The starting design is a 116-residue nanobody that sits against loops of the UPF0301 protein HK107_09735 from Parvularcula.

Target: MAQRTHPSIDLRSGLTGKMLVALPHLADTPFERSVCLICSHDEEHAFGVIVNKPMKGVSVAEMVQEMQIEATGEAVERPVQFGGPVDLQRGAVVHTLDYREEDTVIVTPEIGLTATKDALELICGKSTPPEKWLLIMGHAGWDGGQLEDEIKRNDWLSLDATASLVFGQTSKTWDQAMATLGVSDLGQFDGNESPMIRPN

Starting nanobody: QVQLVESGGGLVQPGGRLRLSCAASGFTSPIDAMQWYRQSPGTERELVAAIILGGDRTDYGDSVKGRFTISRDNAKTTVYLEMNSLKPEDTATYYCSAFVDLELYWGRGTQVTVSS

Computed backbone of the complex, before any changes:
């Protein structure tokens, strides 16, 4: 089996299990300095979640209280993550695979996504939660060809997802992803003449 | 103060049409997305339509696709939901929401009732 590495991406094999790192062209969008985990990707659709943008003014405990779930432990003060602008009332848990259930989407060998009430109750202290987890509200969606076009015009860089990046400190995720890619100058990986746009 | 105010709800016969409006005021940061949700008693709130600003991207719930259209007044932060071919199943409280600076805001809702 042939694999392609950075900087080229084999768009026909899909991007499930990759992370997308926002480049400065996205500065005036909800995706500015975001890192997205791609949870599914085929010829017709890509679905992903931002992992590094805590929402303001709502904790996990406050979010699940409206669903009549009592939260204890770290969920009481843990912020909810903005996963993207689509369907902000729909939540999902991104988590390590020491937990899984029938509906769990296996994103990588280490990382799953589960959108069930049982998963919400678990992270809120009903039983032993997964070792690492995020509560994500909303998501990013791409119609067929859209994500591929965005990558080709240098809106995103990609890398393999790791638990350390997904569950790490959100304020450092973008910089750590860029460091993992070996980017010290954004032009280093840009094989075309697109202008570099400084994020504000 | 930040406000989202829905209007345009009411009673309509099956096959009829309504236009909902949501006026946003008091926001000091750009609005990233605006959405319509609906909820009937005993059910979960469901997405009806969303408009993601800065890219003209819209999205619709499967049950309303082709019948409802979301749009926005470019000069104001007002969002519209054009509802055509209304069915009794569309009866619900319709809520506007706005996503601004990583915070989600909700209106108080407007009732739509589709009944003969």
């Amino acid at each position: 089996m042939a694999q392609r590495t950075h900087p080229s991406i084999d768009l026909r094999s899909g991007l499930t299990g990759k992370m997308l790192v926002a480049l400065p062209h996205l500065a005036d969008t909800p995706f500015e300095r975001s890192v997205c985990l791609i949870c599914s990707h085929d010829e017709e659709h890509a679905f992903g979640v931002i992992v590094n943008k805590p929402m303001k003014g709502v904790s996990v405990a406050e979010m699940v209280q409206e669903m009549q779930i009592e939260a204890t432990g770290e969920a009481v003060e843990r912020p909810v993550q903005f996963g993207g602008p689509v369907d902000l009332q729909r939540g999902a848990v991104v988590h390590t695979l020491d937990y899984r259930e029938e509906d769990t989407v296996i994103v990588t060998p280490e990382i799953g996504l589960t959108a069930t009430k049982d998963a919400l109750e678990l992270i809120c202290g009903k039983s032993t939660p997964p070792e690492k987890w995020l509560l994500i509200m909303g998501h990013a969606g791409w119609d067929g060809g859209q994500l591929e076009d965005e990558i080709k015009r240098n809106d995103w860089l990609s890398l393999d997802a790791t638990a350390s990046l997904v569950f790490g400190q959100t304020s450092k995720t973008w910089d750590q992803a860029m460091a993992t890619l070996g980017v010290s100058d954004l032009g280093q990986f840009d094989g075309n003449e697109s202008p570099m746009i400084r994020p504000n | 103060q930040v406000q989202l105010v829905e209007s345009g709800g009411g009673l309509v016969q099956p096959g009829g049409r309504l236009r909902l409006s949501c006026a946003a005021s008091g926001f000091t940061s750009p609005i990233d997305a605006m959405q319509w949700y609906r909820q009937s008693p005993g059910t979960e709130r469901e997405l009806v339509a969303a408009i993601i600003l800065g890219g003209d991207r819209t999205d619709y719930g499967d049950s309303v696709k082709g019948r409802f259209t979301i749009s926005r007044d470019n000069a104001k932060t007002t969002v519209y939901l054009e509802m055509n071919s209304l069915k009794p199943e569309d009866t619900a409280t319709y809520y506007c929401s706005a996503f601004v600076d990583l915070e989600l805001y909700w209106g108080r809702g407007t009732q739509v009732t589709v009944s003969s």

Numbering is sequential along each chain. The binder's CDR3 loop meets target Lys53, Lys56, Phe82 and Leu88, while CDR1 touches target Pro30 and CDR2 touches target Pro85. The framework rests against target residues 87 to 89. All structures, and every verdict on binding, are computed rather than measured.

## Trial 1: Position 35

Binder Gln35 grazes target Pro85 and Leu88. Is glutamine 35 to leucine an improvement or a regression?

Result: A predicted regression, so the start remains the working design. The variant cannot be placed reliably, leaving no contacts to explain why.

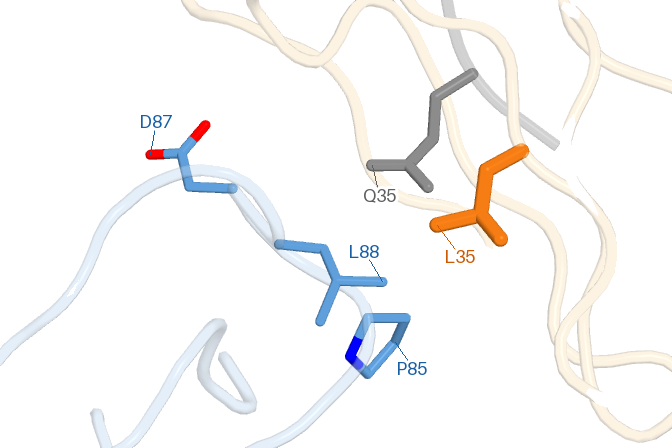
Glutamine 35 to leucine near target Pro85, Asp87 and Leu88, with the old side chain gray, the new one orange and target residues blue. In every panel, a dashed line is a polar contact in that particular model; the description keeps to bonds found in a majority of the models.

## Trial 2: Positions 33 and 104

Binder Ala33 brushes target Pro85, and binder Leu104 rests on target Leu88. Would alanine 33 to isoleucine plus leucine 104 to phenylalanine make binding worse or better?

Result: Better, as modelled, and both are kept. Ile33 meets target Phe82 and Pro85, while Phe104 adds target Met55. The binder repositions, losing its Tyr37 hydrogen bonds to the target backbone. Extra nonpolar contact may compensate, though neither substitution is tested alone here.

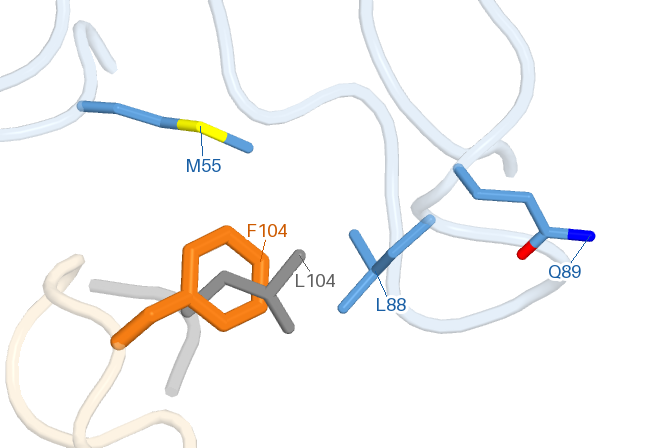
Leucine 104 to phenylalanine near target Met55, Leu88 and Gln89.

## Trial 3: Positions 33 and 102

Binder Ile33 touches target Phe82 and Pro85. Binder Leu102 touches target Lys53 and Phe82 and shares a backbone hydrogen bond with Lys56. How would isoleucine 33 to asparagine plus leucine 102 to valine affect complex formation?

Result: It is predicted to be strongly disfavored, and both are dropped. No dependable complex emerges, but losing hydrophobic bulk is a plausible cause.

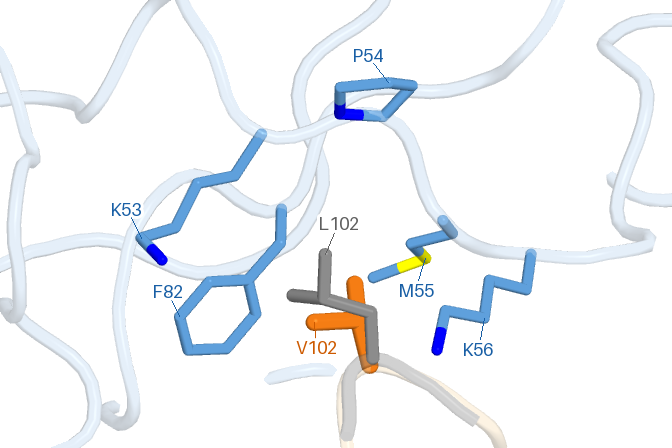
Leucine 102 to valine near target Lys53, Lys56 and Phe82.

## Trial 4: Positions 103 and 104

Binder Glu103 lies against target Lys56, and binder Phe104 against target Met55 and Leu88. With glutamate 103 to arginine and phenylalanine 104 to leucine, is binding stronger or weaker?

Result: Stronger in the prediction, and both carry forward. Arg103 still touches target Lys56, while Leu104 gives up target Met55. Binder Tyr37 gains hydrogen bonds to target Asp87 and the Leu88 backbone, suggesting a better-seated framework.

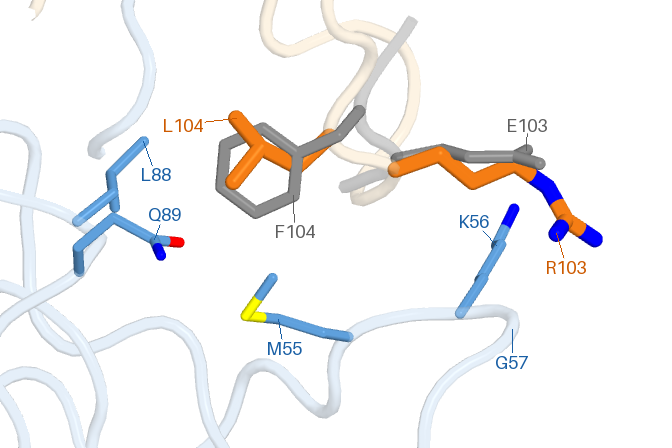
Glutamate 103 to arginine and phenylalanine 104 to leucine near target Met55, Lys56 and Leu88.

## Trial 5: Position 99

Binder Phe99 spans target Met55, Phe82 and Leu88. Does phenylalanine 99 to isoleucine improve recognition?

Result: No, predicted recognition worsens, so Phe99 stays. Isoleucine retains only target Leu88, and binder Tyr37 loses some hydrogen bonding. The ring's reach probably matters across this hydrophobic patch.

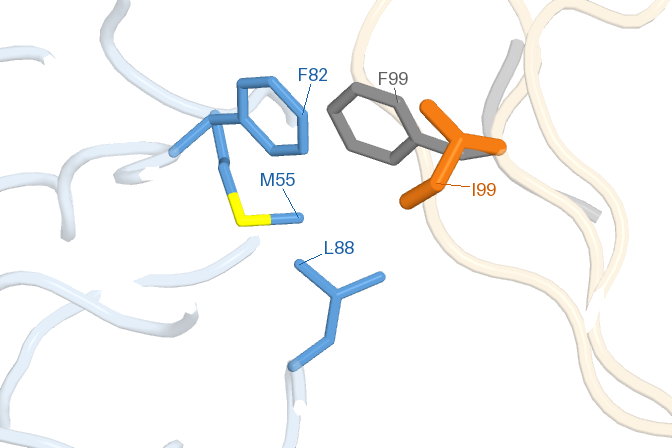
Phenylalanine 99 to isoleucine near target Met55, Phe82 and Leu88.

## Trial 6: Position 54

Binder Gly54 skims target Asp28. Is glycine 54 to serine an improvement or a regression?

Result: A predicted improvement, and it is kept. Serine only brushes target Asp28 and Pro30, and some packing elsewhere disappears, so the contacts do not explain the gain.

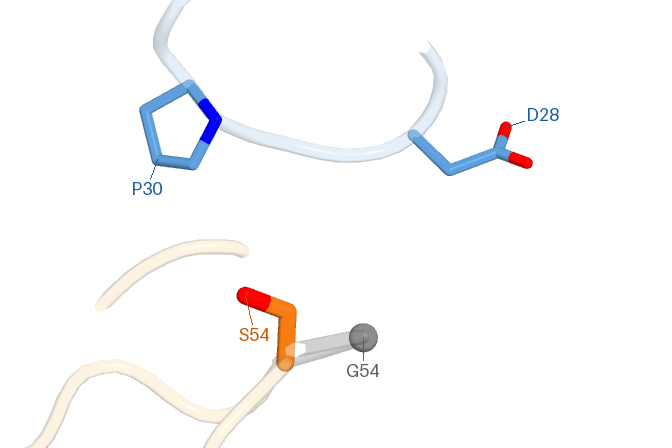
Glycine 54 to serine near target Asp28 and Pro30.

## Trial 7: Position 55

Binder Gly55 has no lasting contact with the target. Would glycine 55 to leucine make binding worse or better?

Result: Better, as computed, and Leu55 joins the working design. Both it and binder Ser54 now lean on target Thr29, probably extending CDR2's grip.

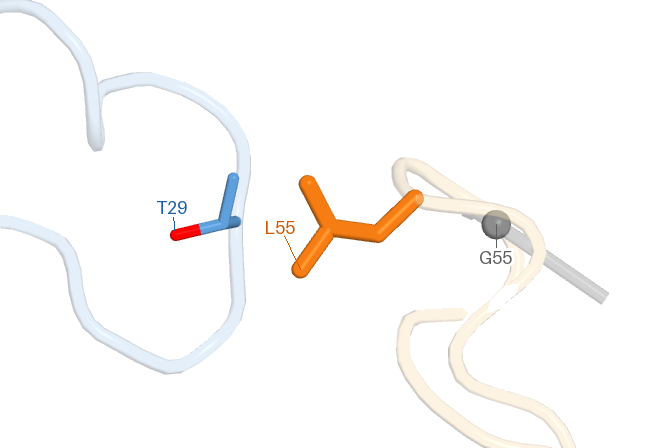
Glycine 55 to leucine near target Thr29.

## Trial 8: Position 104

Binder Leu104 now only grazes target Met55, Leu88 and Gln89. What does leucine 104 to phenylalanine alone do to complex formation?

Result: It is predicted to be disfavored, so leucine stays. The ring engages target Met55 and Leu88, but binder Tyr37, Leu47 and Phe99 lose contacts, perhaps through crowding. This hints that Ile33 drove trial 2, although the background differs.

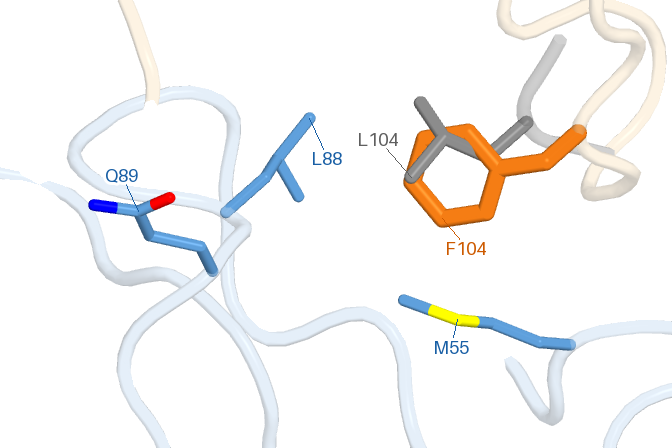
Leucine 104 to phenylalanine beside target Met55, Leu88 and Gln89.

## Trial 9: Positions 33 and 55

Binder Ile33 touches target Pro30, Phe82 and Pro85, and binder Leu55 touches target Thr29. With isoleucine 33 to tyrosine and leucine 55 to arginine, is binding stronger or weaker?

Result: Much weaker by prediction, and neither is kept. Tyr33 adds target Leu88, and Arg55 hydrogen-bonds to the target backbone at His25 and Ala27. Yet binder Phe99 loses target Met55 and Leu88, so the new contacts may displace more valuable ones.

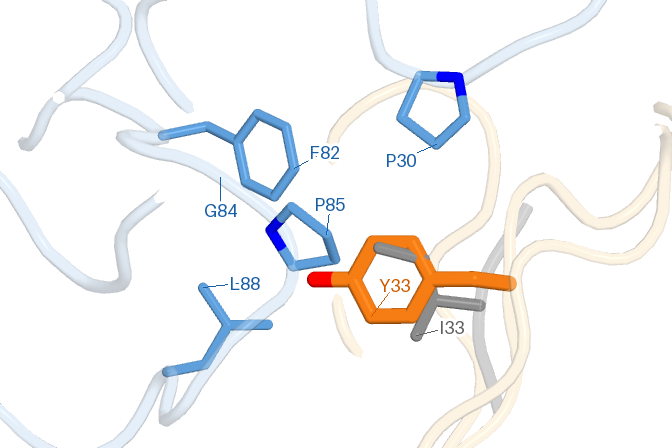
Isoleucine 33 to tyrosine near target Pro30, Phe82, Pro85 and Leu88.

## Trial 10: Positions 29 and 56

Binder Ser29 and Asp56 make no consistent target contact. Does serine 29 to glutamate plus aspartate 56 to glycine improve recognition?

Result: No, predicted recognition is about the same, and neither is adopted. Both replacements also stay clear of the target, which probably explains the tolerance.

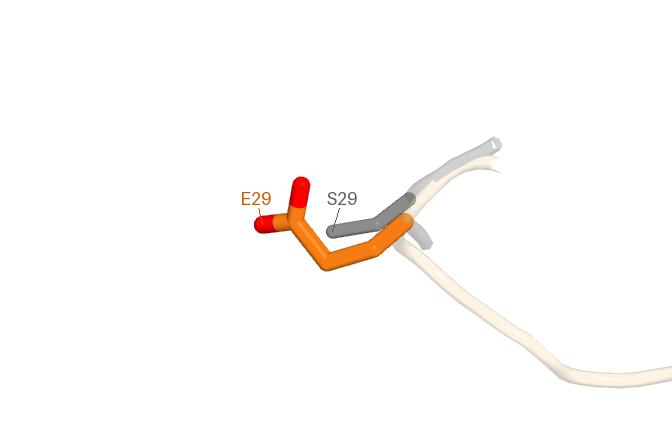
Serine 29 to glutamate, with no target residue close enough to draw.

## Trial 11: Positions 57 and 102

Binder Arg57 forms a salt bridge with target Glu150 and a hydrogen bond to the Gly141 backbone. Binder Leu102 meets target Lys53, Lys56 and Phe82. Is arginine 57 to tryptophan plus leucine 102 to isoleucine an improvement or a regression?

Result: A large predicted regression, and both are discarded. Without a trustworthy structure, lost polar bonds at 57 or awkward branching near the backbone at 102 remain guesses.

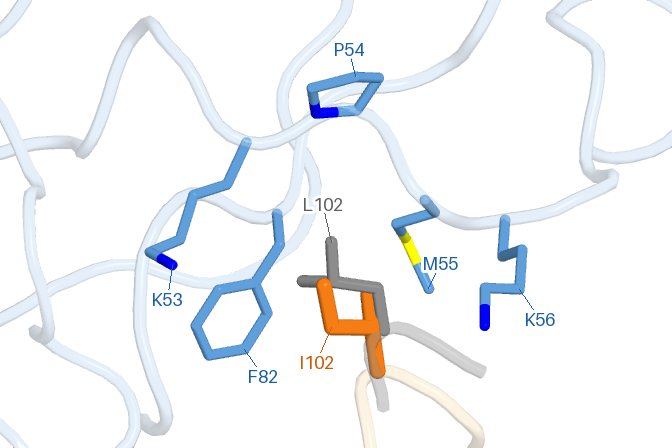
Leucine 102 to isoleucine near target Lys53, Lys56 and Phe82.

## Trial 12: Positions 54 and 102

Binder Ser54 touches target Thr29 and hydrogen-bonds to the Asp28 backbone. Binder Leu102 still meets target Lys53, Lys56 and Phe82. Would serine 54 to phenylalanine plus leucine 102 to tyrosine make binding worse or better?

Result: Better, as modelled, and both are kept. Phe54 covers target Thr29, Pro30, Phe31 and Pro85. Tyr102 retains target Lys53, Phe82 and the Lys56 backbone bond, while touching target Pro30 and hydrogen-bonding to its backbone. Aromatic rings often fit well against proline, which may outweigh the contacts that binder Ile33 and Ile52 lose.

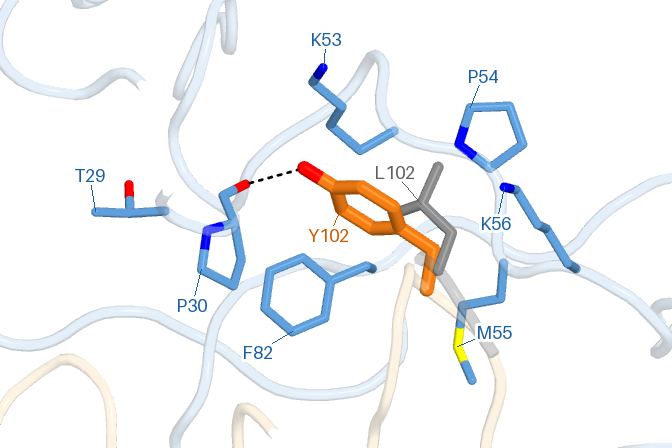
Leucine 102 to tyrosine near target Pro30, Lys53, Lys56 and Phe82.

## Trial 13: Position 52

Binder Ile52 rests on target Pro85. How would isoleucine 52 to valine affect complex formation?

Result: It is predicted to be essentially unaffected, and Ile52 stays. Valine reaches the same proline, so the extra carbon seems dispensable.

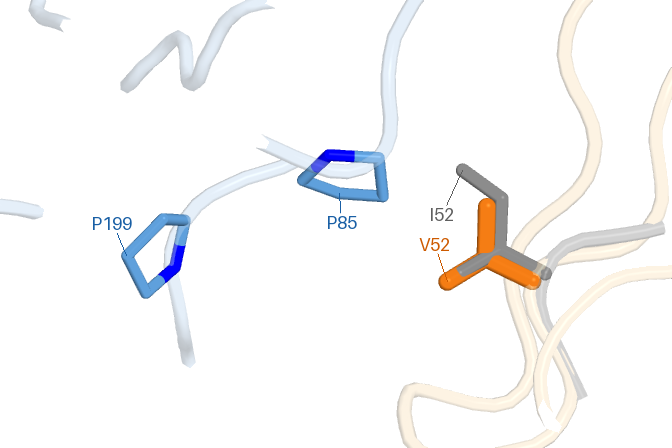
Isoleucine 52 to valine near target Pro85 and Pro199.

## Trial 14: Positions 32 and 102

Binder Asp32 and Tyr102 both touch target Pro30, and the tyrosine also engages target Lys53, Lys56 and Phe82. With aspartate 32 to glutamate and tyrosine 102 to arginine, is binding stronger or weaker?

Result: Much weaker, as computed, and both are dropped. Glu32 keeps target Pro30. Arg102 hydrogen-bonds to the target's Pro54 backbone but loses Pro30, Lys53 and Phe82, and brings positive charge beside target Lys56. Repulsion and lost packing may explain why the binder moves.

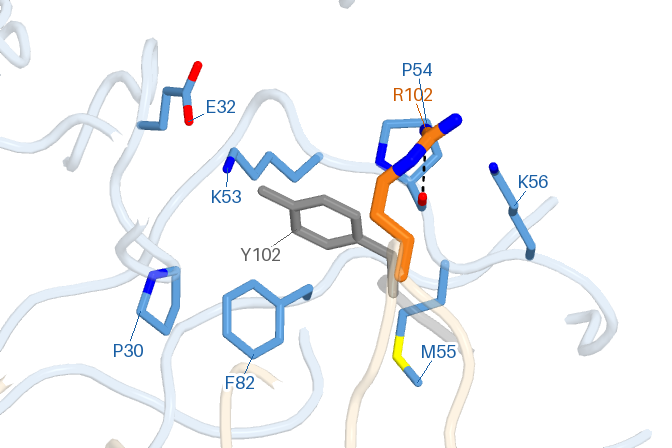
Tyrosine 102 to arginine near target Pro30, Pro54, Lys56 and Phe82.

## Trial 15: Position 32

Binder Asp32 lies against target Pro30. Does aspartate 32 to isoleucine improve recognition?

Result: No, predicted recognition worsens sharply, so Asp32 stays. Isoleucine still touches target Pro30, but binder Tyr102 stops packing there. Aspartate may help organize this corner, though the contacts hardly explain so large a loss.

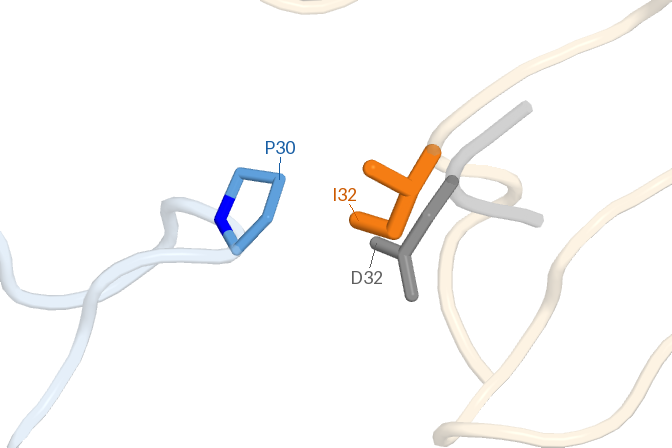
Aspartate 32 to isoleucine near target Pro30.

## Trial 16: Positions 55 and 56

Binder Leu55 now touches target Ile197, while binder Asp56 has no regular target partner. Is leucine 55 to glycine plus aspartate 56 to leucine an improvement or a regression?

Result: A predicted regression, and neither is kept. Neither new residue holds a target contact, suggesting that leucine cannot do the same job one position along.

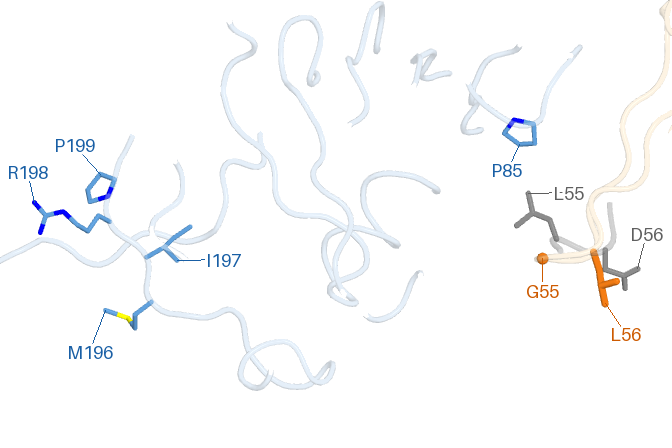
Leucine 55 to glycine and aspartate 56 to leucine near target Pro85, Ile197 and Arg198.

## What the target wants

The best design, predicted to bind far better than the start, carries the substituted residues Ile33, Phe54, Leu55, Tyr102 and Arg103.

Its sequence: QVQLVESGGGLVQPGGRLRLSCAASGFTSPIDIMQWYRQSPGTERELVAAIILFLDRTDYGDSVKGRFTISRDNAKTTVYLEMNSLKPEDTATYYCSAFVDYRLYWGRGTQVTVSS

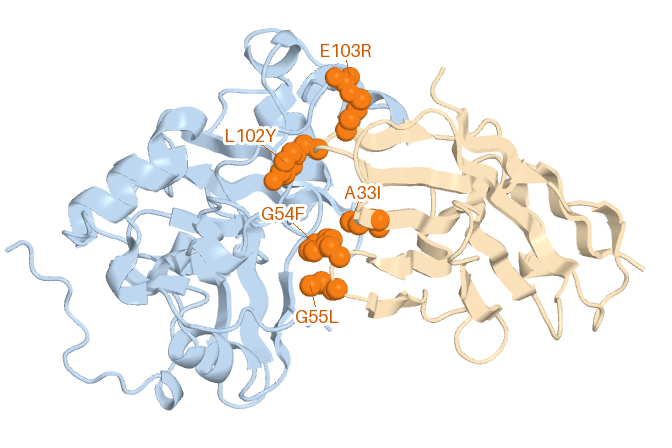
The whole final complex, with the target pale blue, the binder pale orange and changed side chains as orange spheres.

The predictions favor hydrophobic coverage of target Pro30, Phe82, Pro85 and Leu88. On the binder, that means an aromatic ring at 99, the jointly introduced Phe54 and Tyr102, and aliphatic side chains at 33, 52, 55 and 104. Polar anchors complete the site: binder Tyr37 hydrogen-bonds to target residues 87 to 89, while binder Asp101 and the backbone of Tyr102 hold target Lys56. Binder Asp32 and Gln35 seem best left alone.

The predictions argue against isoleucine at binder position 32 or 99, leucine at 35 and phenylalanine at 104. Valine, isoleucine or arginine at 102, and asparagine or tyrosine at 33, also look risky, though each was tried only alongside another substitution.